The binder covered a broad patch on the damage-inducible protein DinB from Priestia koreensis. Helices formed the floor of the patch, with aromatic and histidine side chains exposed, and loops rich in glycine and proline lined its edges. All structures and binding outcomes described here were computed, and none was measured in an assay.

Target sequence: MTKAEVFAGTWMRHRGVLEEIVSKVKTEDLSFAPWDGALTFKDLVIHTVGSADFFVTAVKDGKTSAPAGGQPEINDAQALQQFVKDMTAKTKATILSLEEAQFEAMVDATVPFGTHIPGSSLLHMMRDHEIHHKGQMFTYGRMVGMETMPSFVQH

Starting binder sequence: DKKMEKIYEPLKKFIEQIDDAEIKLVSDNEVVIKAKHNSNAEMMIDMVLEFYAERYNLDIRTTVSKEDDGKYIIIRVTQKEQ

Modelled complex:
Amino acid sequence: MTKAEVFAGTWMRHRGVLEEIVSKVKTEDLSFAPWDGALTFKDLVIHTVGSADFFVTAVKDGKTSAPAGGQPEINDAQALQQFVKDMTAKTKATILSLEEAQFEAMVDATVPFGTHIPGSSLLHMMRDHEIHHKGQMFTYGRMVGMETMPSFVQH
Amino acid sequence: DKKMEKIYEPLKKFIEQIDDAEIKLVSDNEVVIKAKHNSNAEMMIDMVLEFYAERYNLDIRTTVSKEDDGKYIIIRVTQKEQ
Repeated sequence: MTKAEVFAGTWMRHRGVLEEIVSKVKTEDLSFAPWDGALTFKDLVIHTVGSADFFVTAVKDGKTSAPAGGQPEINDAQALQQFVKDMTAKTKATILSLEEAQFEAMVDATVPFGTHIPGSSLLHMMRDHEIHHKGQMFTYGRMVGMETMPSFVQH
Repeated sequence: DKKMEKIYEPLKKFIEQIDDAEIKLVSDNEVVIKAKHNSNAEMMIDMVLEFYAERYNLDIRTTVSKEDDGKYIIIRVTQKEQ
């Protein structure tokens, strides 16, 4: 298996759980925040999947790009679920397109990180960040009354 | 020996692309970032600052400020003493 195939597989064990949690979100839960000042469920999901795309695209391109402006227009649970599905497919395809050399290559991450970073390090940052926020989504899910929760990893 | 100006420029370029966020170099050892509290801007800034804090041995302190038009997070970034 290539490094790209190994990384995509280990990453999908977590993204698959995220997708399952999001599949149970109701429209009324999108605006839920566990305390005054916390992110809403919707924004937490959007941040998590958008950040993953940012990291893997930087590795693919050899350089970070400006973050996408604005929020996607998401007004109900089905729109959020579709957004996650589309972003998952995009991120997976980007990971699987990586060449072996890109894992060791220095990525120009000056904006925003002020330095060059190895591709493998950016991929590890991406997965660690997603796992962290996925953990928050378990808490959000229980607080909004989801009756069942998935395992914390798939397969 | 470290100069906050070296981290300020790439942070400034990043922050200026974000609505509801601003950054200021207030001295040669202090950068201040202000963003709407609990916004996507705050989360994006937190992600980047975590990397900077470890790499450049920075001290990061946050407070919430109540203003007429809402709550803001004020992030003060300084170089730790050696």

In the starting model, the binder's second helix laid M43, M44, M47, V48, F51 and Y52 across the patch, while its first helix met the target loops around P67 and P112. This was the first working design, the best so far, on which each trial was built and against which it was judged.

Trial 1 combined the binder mutations N38M and V48M, and computed binding went down. Loop residue N38 had only brushed target G37, A38 and L39, while V48 had rested against target P112 and F113. The variant could not be placed reliably, and either methionine might have been responsible.

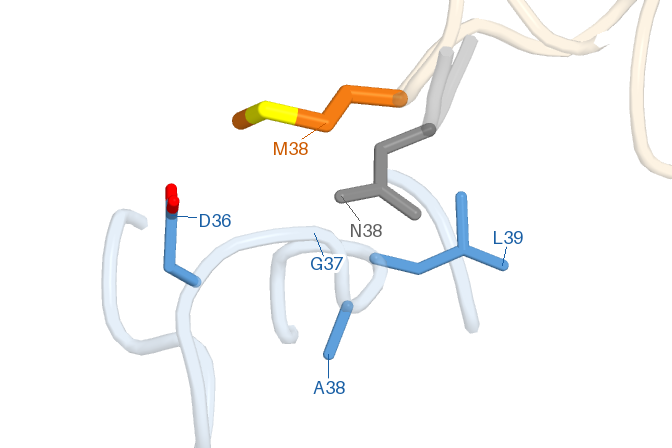
N38M near target D36 to L39, with the variant overlaid on the earlier pose (old side chain gray, new one orange, target residues blue). Dashes in these pictures mark polar contacts in a single prediction; the text counts only contacts that most of the models share.

In trial 2, F14N reduced predicted binding. The phenylalanine, in the first helix, had touched target P67 and P112, and with asparagine no dependable arrangement emerged. Proline rings pair well with aromatic faces, which a small polar amide probably could not replace.

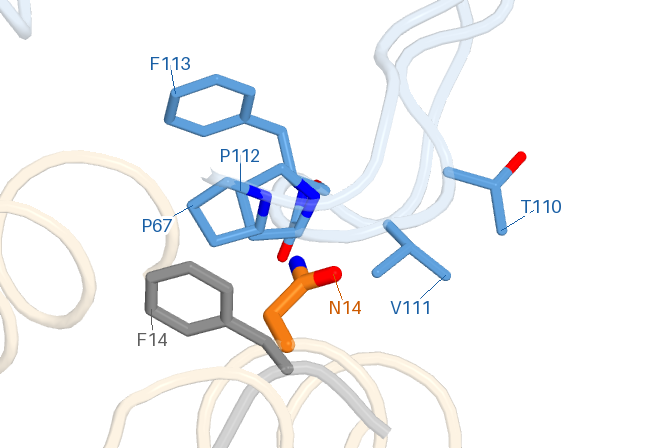
F14N near target P67, V111 and P112, with the variant overlaid on the earlier pose.

With P10F and V48Y in trial 3, predicted binding was essentially unchanged. Binder position 10 traded target T110 and G114 for P112, and Y48 reached target F54, V111 and P112. The binder moved, gaining a hydrogen bond from its E50 to target H47, but its F14 lost both prolines and its E42 approached the like-charged target D43. Gains and losses may have cancelled, and the working design was retained.

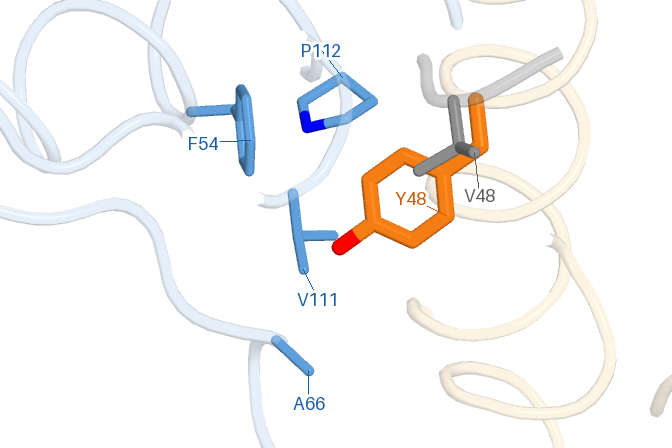
V48Y near target F54, V111 and P112, with the old binder overlaid on the new pose.

Trial 4, M47S, gave a poorer predicted binder. The methionine had extended from the second helix to target F55 and H129. Serine was presumably too short and polar to cover those rings, though the variant's placement was too uncertain to show this.

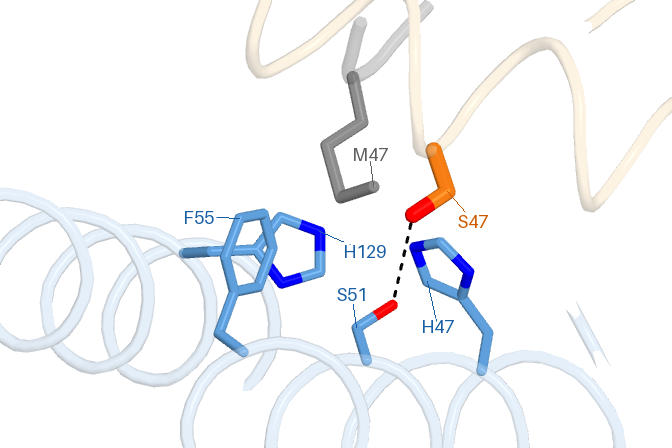
M47S with target H47, S51, F55 and H129.

Trial 5 paired E42R with M43G, and computed binding went up sharply. Binder E42 had lacked a steady partner, whereas arginine hydrogen-bonded to the backbone of target G37. M43 had lain against target L39 and H47, and glycine only grazed H47. Binder M44 moved from target P67 to S51, Q17 reached P67, and V64 met target D36. A positive charge may have suited this acidic edge, and removing a side chain may have let the helix settle, but neither effect was isolated. Both mutations entered the working design.

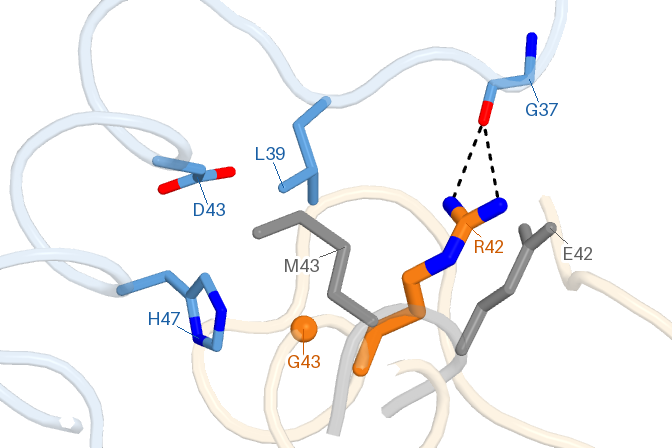
E42R and M43G with target G37, L39, D43 and H47.

Predicted binding was reduced by N38G in trial 6. The asparagine had skimmed target Q71, and glycine skimmed Q71 and D43. These faint contacts did not explain the result, although glycine may have loosened the binder's loop.

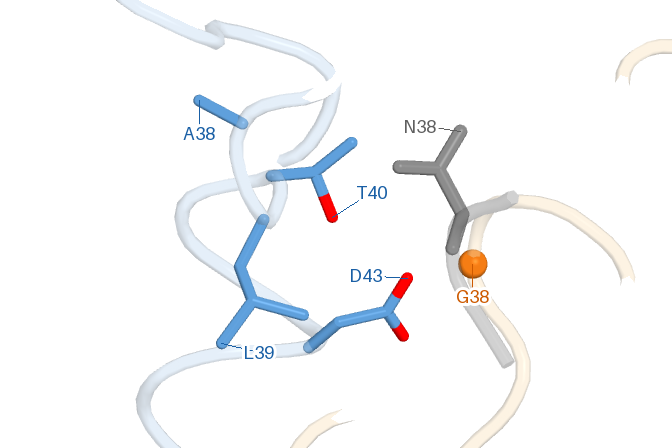
N38G with target A38, L39, T40 and D43.

In trial 7, N40W and R42F together lowered computed binding. Binder loop position 40 switched from target Q71 to P67, which binder Q17 no longer touched. F42 leaned on target L39 but could not donate arginine's hydrogen bond to G37. Either change could have outweighed the new nonpolar contacts.

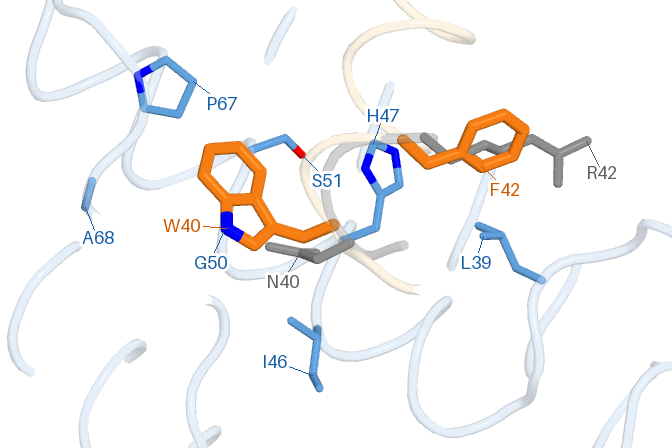
N40W and R42F with target residues including L39, H47 and P67.

Trial 8, F14I with V64H, produced a much poorer predicted binder. It removed the aromatic ring that met target P67 and P112, and altered the strand residue beside target D36. No trustworthy complex emerged. The result fitted a preference for a ring at binder position 14, but V64H could also have contributed.

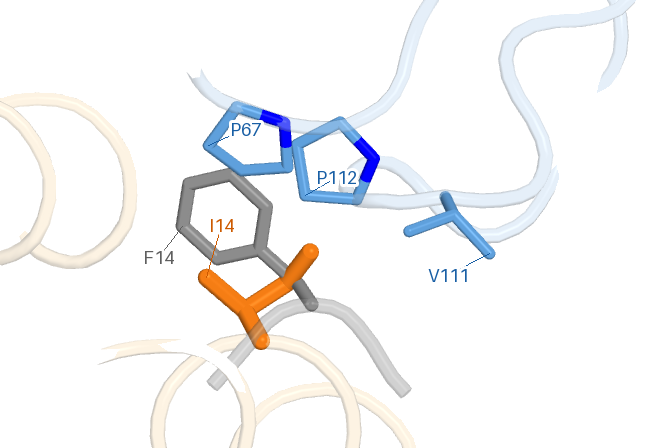
F14I with target P67, V111 and P112.

When trial 9 introduced R42Q and F51Q, computed binding fell steeply. Binder R42 had bonded to target G37, and F51 had sat against the hydrophobic cluster of target F113, I117 and M125. Glutamine offered neither the charge of one nor the nonpolar face of the other. With no reliable model of the variant, the two costs could not be separated.

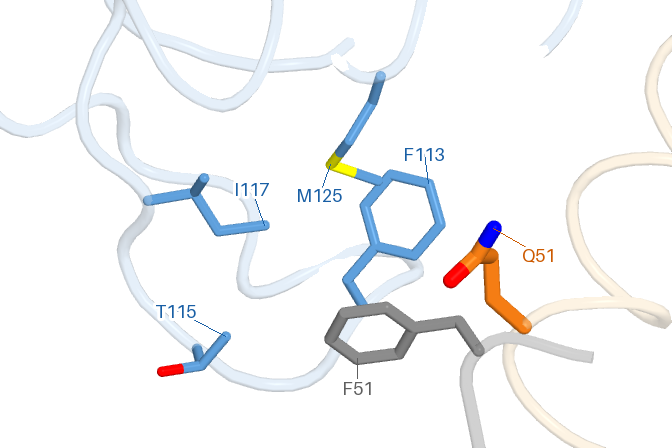
F51Q with target F113, T115, I117 and M125.

Trial 10 made the single mutation F14Y, and predicted binding was improved. Tyrosine kept the contacts with target P67 and P112 and added V111. Elsewhere, binder N40 gained a hydrogen bond to the backbone of target G70. No hydrogen bond appeared for the new hydroxyl, so the benefit plausibly came from a better fit of the ring. Y14 joined the working design.

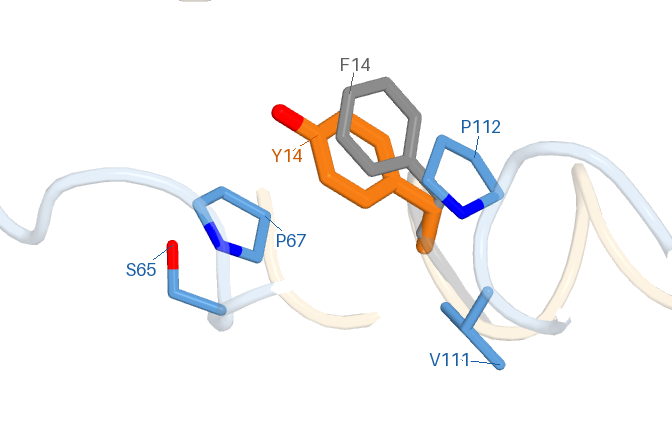
F14Y with target S65, P67, V111 and P112.

P10V and N40F, in trial 11, greatly reduced predicted binding. V10 kept target G114 and added P112. F40 abandoned target G70 and Q71 for I46, H47, G50 and S51, giving up asparagine's hydrogen bond. The salt bridge between binder K71 and target D36 also disappeared, as did the contact of binder I73 with target G37. Added hydrophobic contact apparently could not repay these losses.

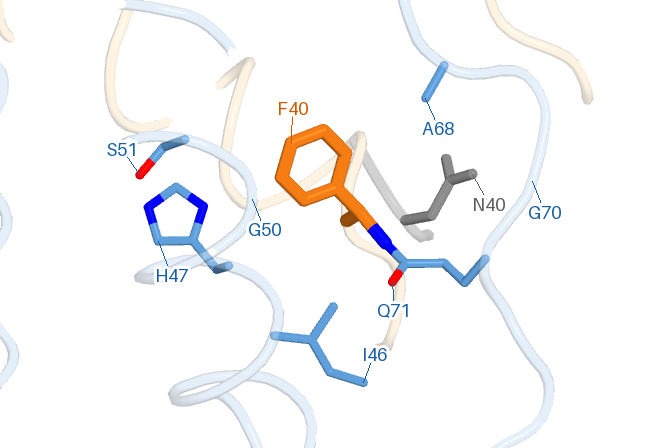
N40F with target I46, H47, G50, S51, G70 and Q71.

Computed binding went down with K66Y in trial 12. This strand lysine had only flanked target D36, and tyrosine found no stable partner. The binder repositioned, with its S39 bonding to target D43, while its P10 and K13 left target G114 and V111 and its N40 lost the bond to G70. Even a peripheral charge may have helped orient the binder.

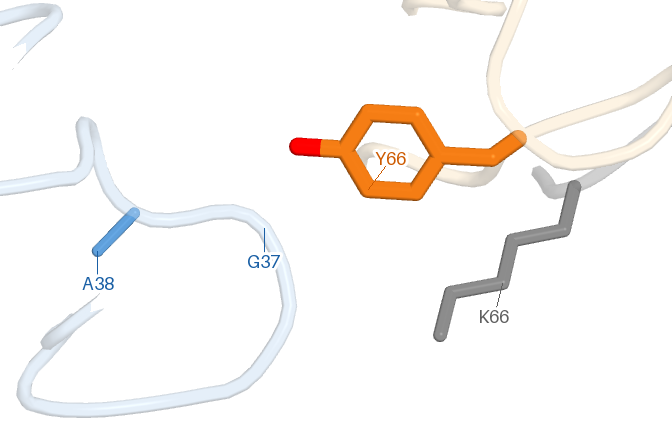
K66Y near target G37 and A38, with the old binder overlaid on the new pose.

Trial 13 combined M4I with K66Y, and the drop in predicted binding was large. Neither methionine nor isoleucine at binder position 4 engaged the target steadily, and the rearrangement resembled that with K66Y alone. The steeper fall suggested a further cost from M4I, which the contacts left unexplained.

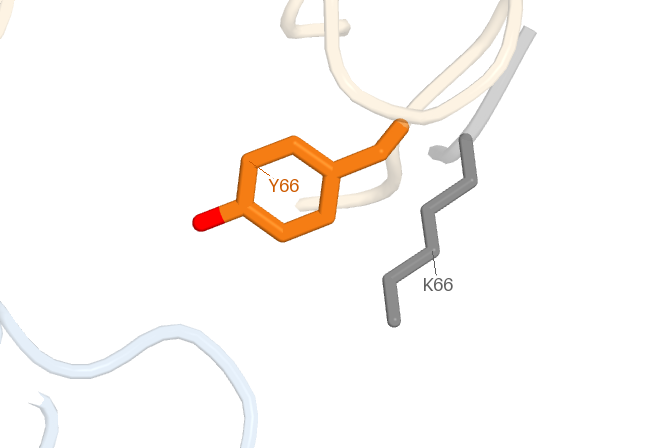
K66Y, with the old binder overlaid on the new pose and no target residue near enough to draw.

V48P, in trial 14, made a far poorer predicted binder. Proline still touched target P112 and F113, as valine had. Despite some new contacts elsewhere, binder M44 lost target S51, M47 lost H129, and N40 lost its bond to G70. Proline lacks the backbone NH that a helix needs, so it probably distorted the second helix.

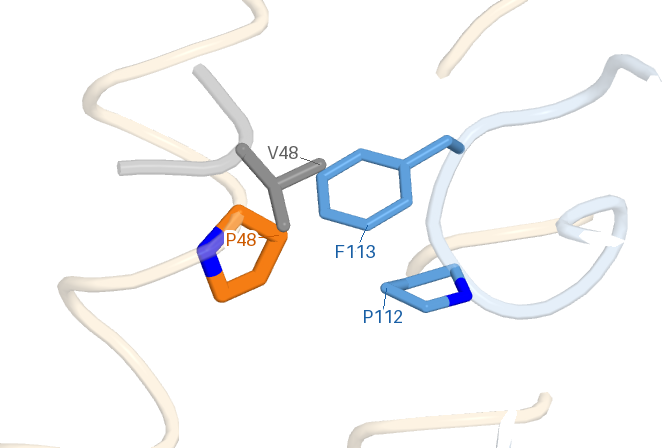
V48P with target P112 and F113.

In trial 15, M4I and H37A sent computed binding sharply down. Binder H37 had rested on target G37 and hydrogen-bonded to the backbone of A38, and alanine did neither. Binder P10, K13 and N40 also lost interactions. Position 4 again stayed clear of the target, but M4I had already looked costly, so H37A could not take all the blame.

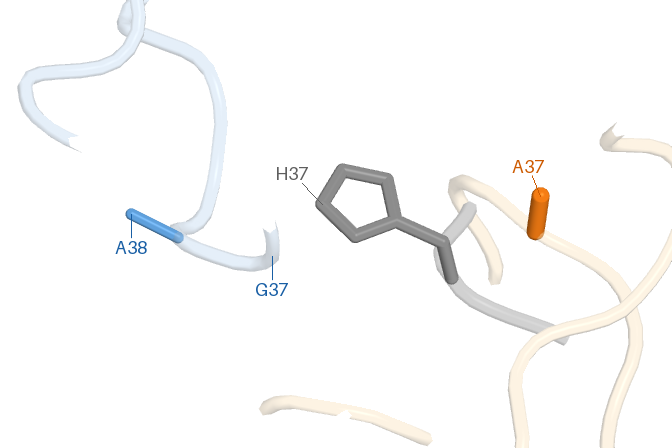
H37A with target G37 and A38.

Trial 16 brought M44V and V48E, and predicted binding was strongly reduced. Binder M44 had spanned target H47, S51 and F54, and V48 had adjoined P112 and F113. The variant had no credible placement. Valine may have been too short at 44, and glutamate's charge would be expected to suit the nonpolar neighbours of 48 poorly.

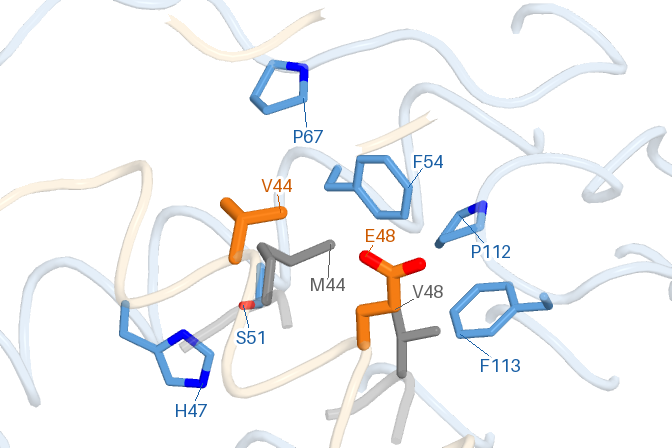
M44V and V48E with target H47, S51, F54, P112 and F113.

With R42L and Y52R in trial 17, computed binding went down substantially. Leucine lost the bond to target G37 and merely grazed H47. Binder Y52 had lain against target F113 and hydrogen-bonded to the backbone of P112, F113 and G114, whereas arginine kept only the F113 bond. Binder D46 gained bonds to target H129 and H133, but the K71 salt bridge vanished. Both mutations had weakened a hold on a target loop, and either might have driven the result.

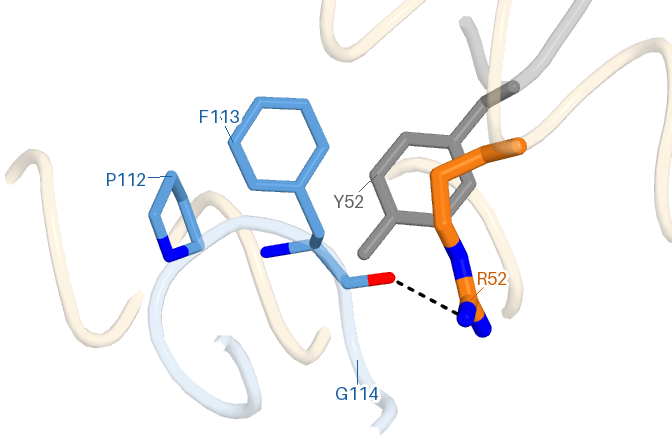
Y52R with target P112, F113 and G114.

The best design overall was that of trial 10, carrying F14Y, E42R and M43G. Its interface was modelled with confidence, and its predicted binding was far better than that of the start.

Final binder sequence: DKKMEKIYEPLKKYIEQIDDAEIKLVSDNEVVIKAKHNSNARGMIDMVLEFYAERYNLDIRTTVSKEDDGKYIIIRVTQKEQ

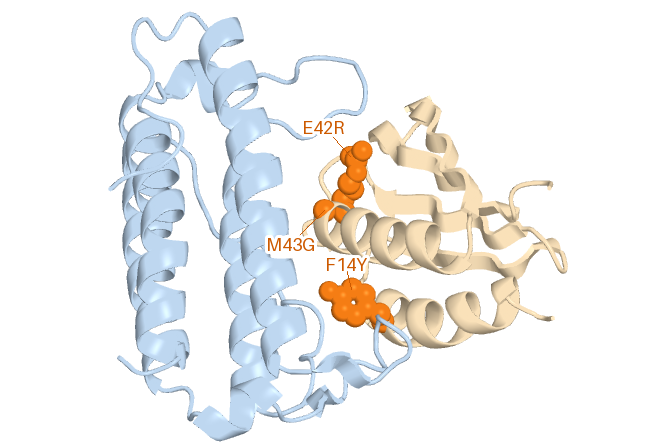
The whole final complex, with the target pale blue, the binder pale orange and the side chains that differ from the start as orange spheres.

The predictions favored a hydrophobic centre on the binder's second helix: methionines at 44 and 47 over the target's helices, valine at 48 beside target P112 and F113, and phenylalanine at 51 against target F113, I117 and M125. Between the target's prolines, binder position 14 did best with an aromatic ring, preferably tyrosine. Around this centre, the favored design bonded to target loop backbone through H37, N40, R42 and Y52, with R42 accompanied by glycine at 43, and paired its K71 with target D36.

The predictions argued against small polar residues at binder positions 14 and 47, proline at 48, glycine at 38 and tyrosine in place of K66. Less certainly, because these mutations came in pairs, they also disfavored isoleucine at 4, polar or charged residues at 48 and 51, and trading the hydrogen-bonding side chains at 40 and 42 for hydrophobic bulk.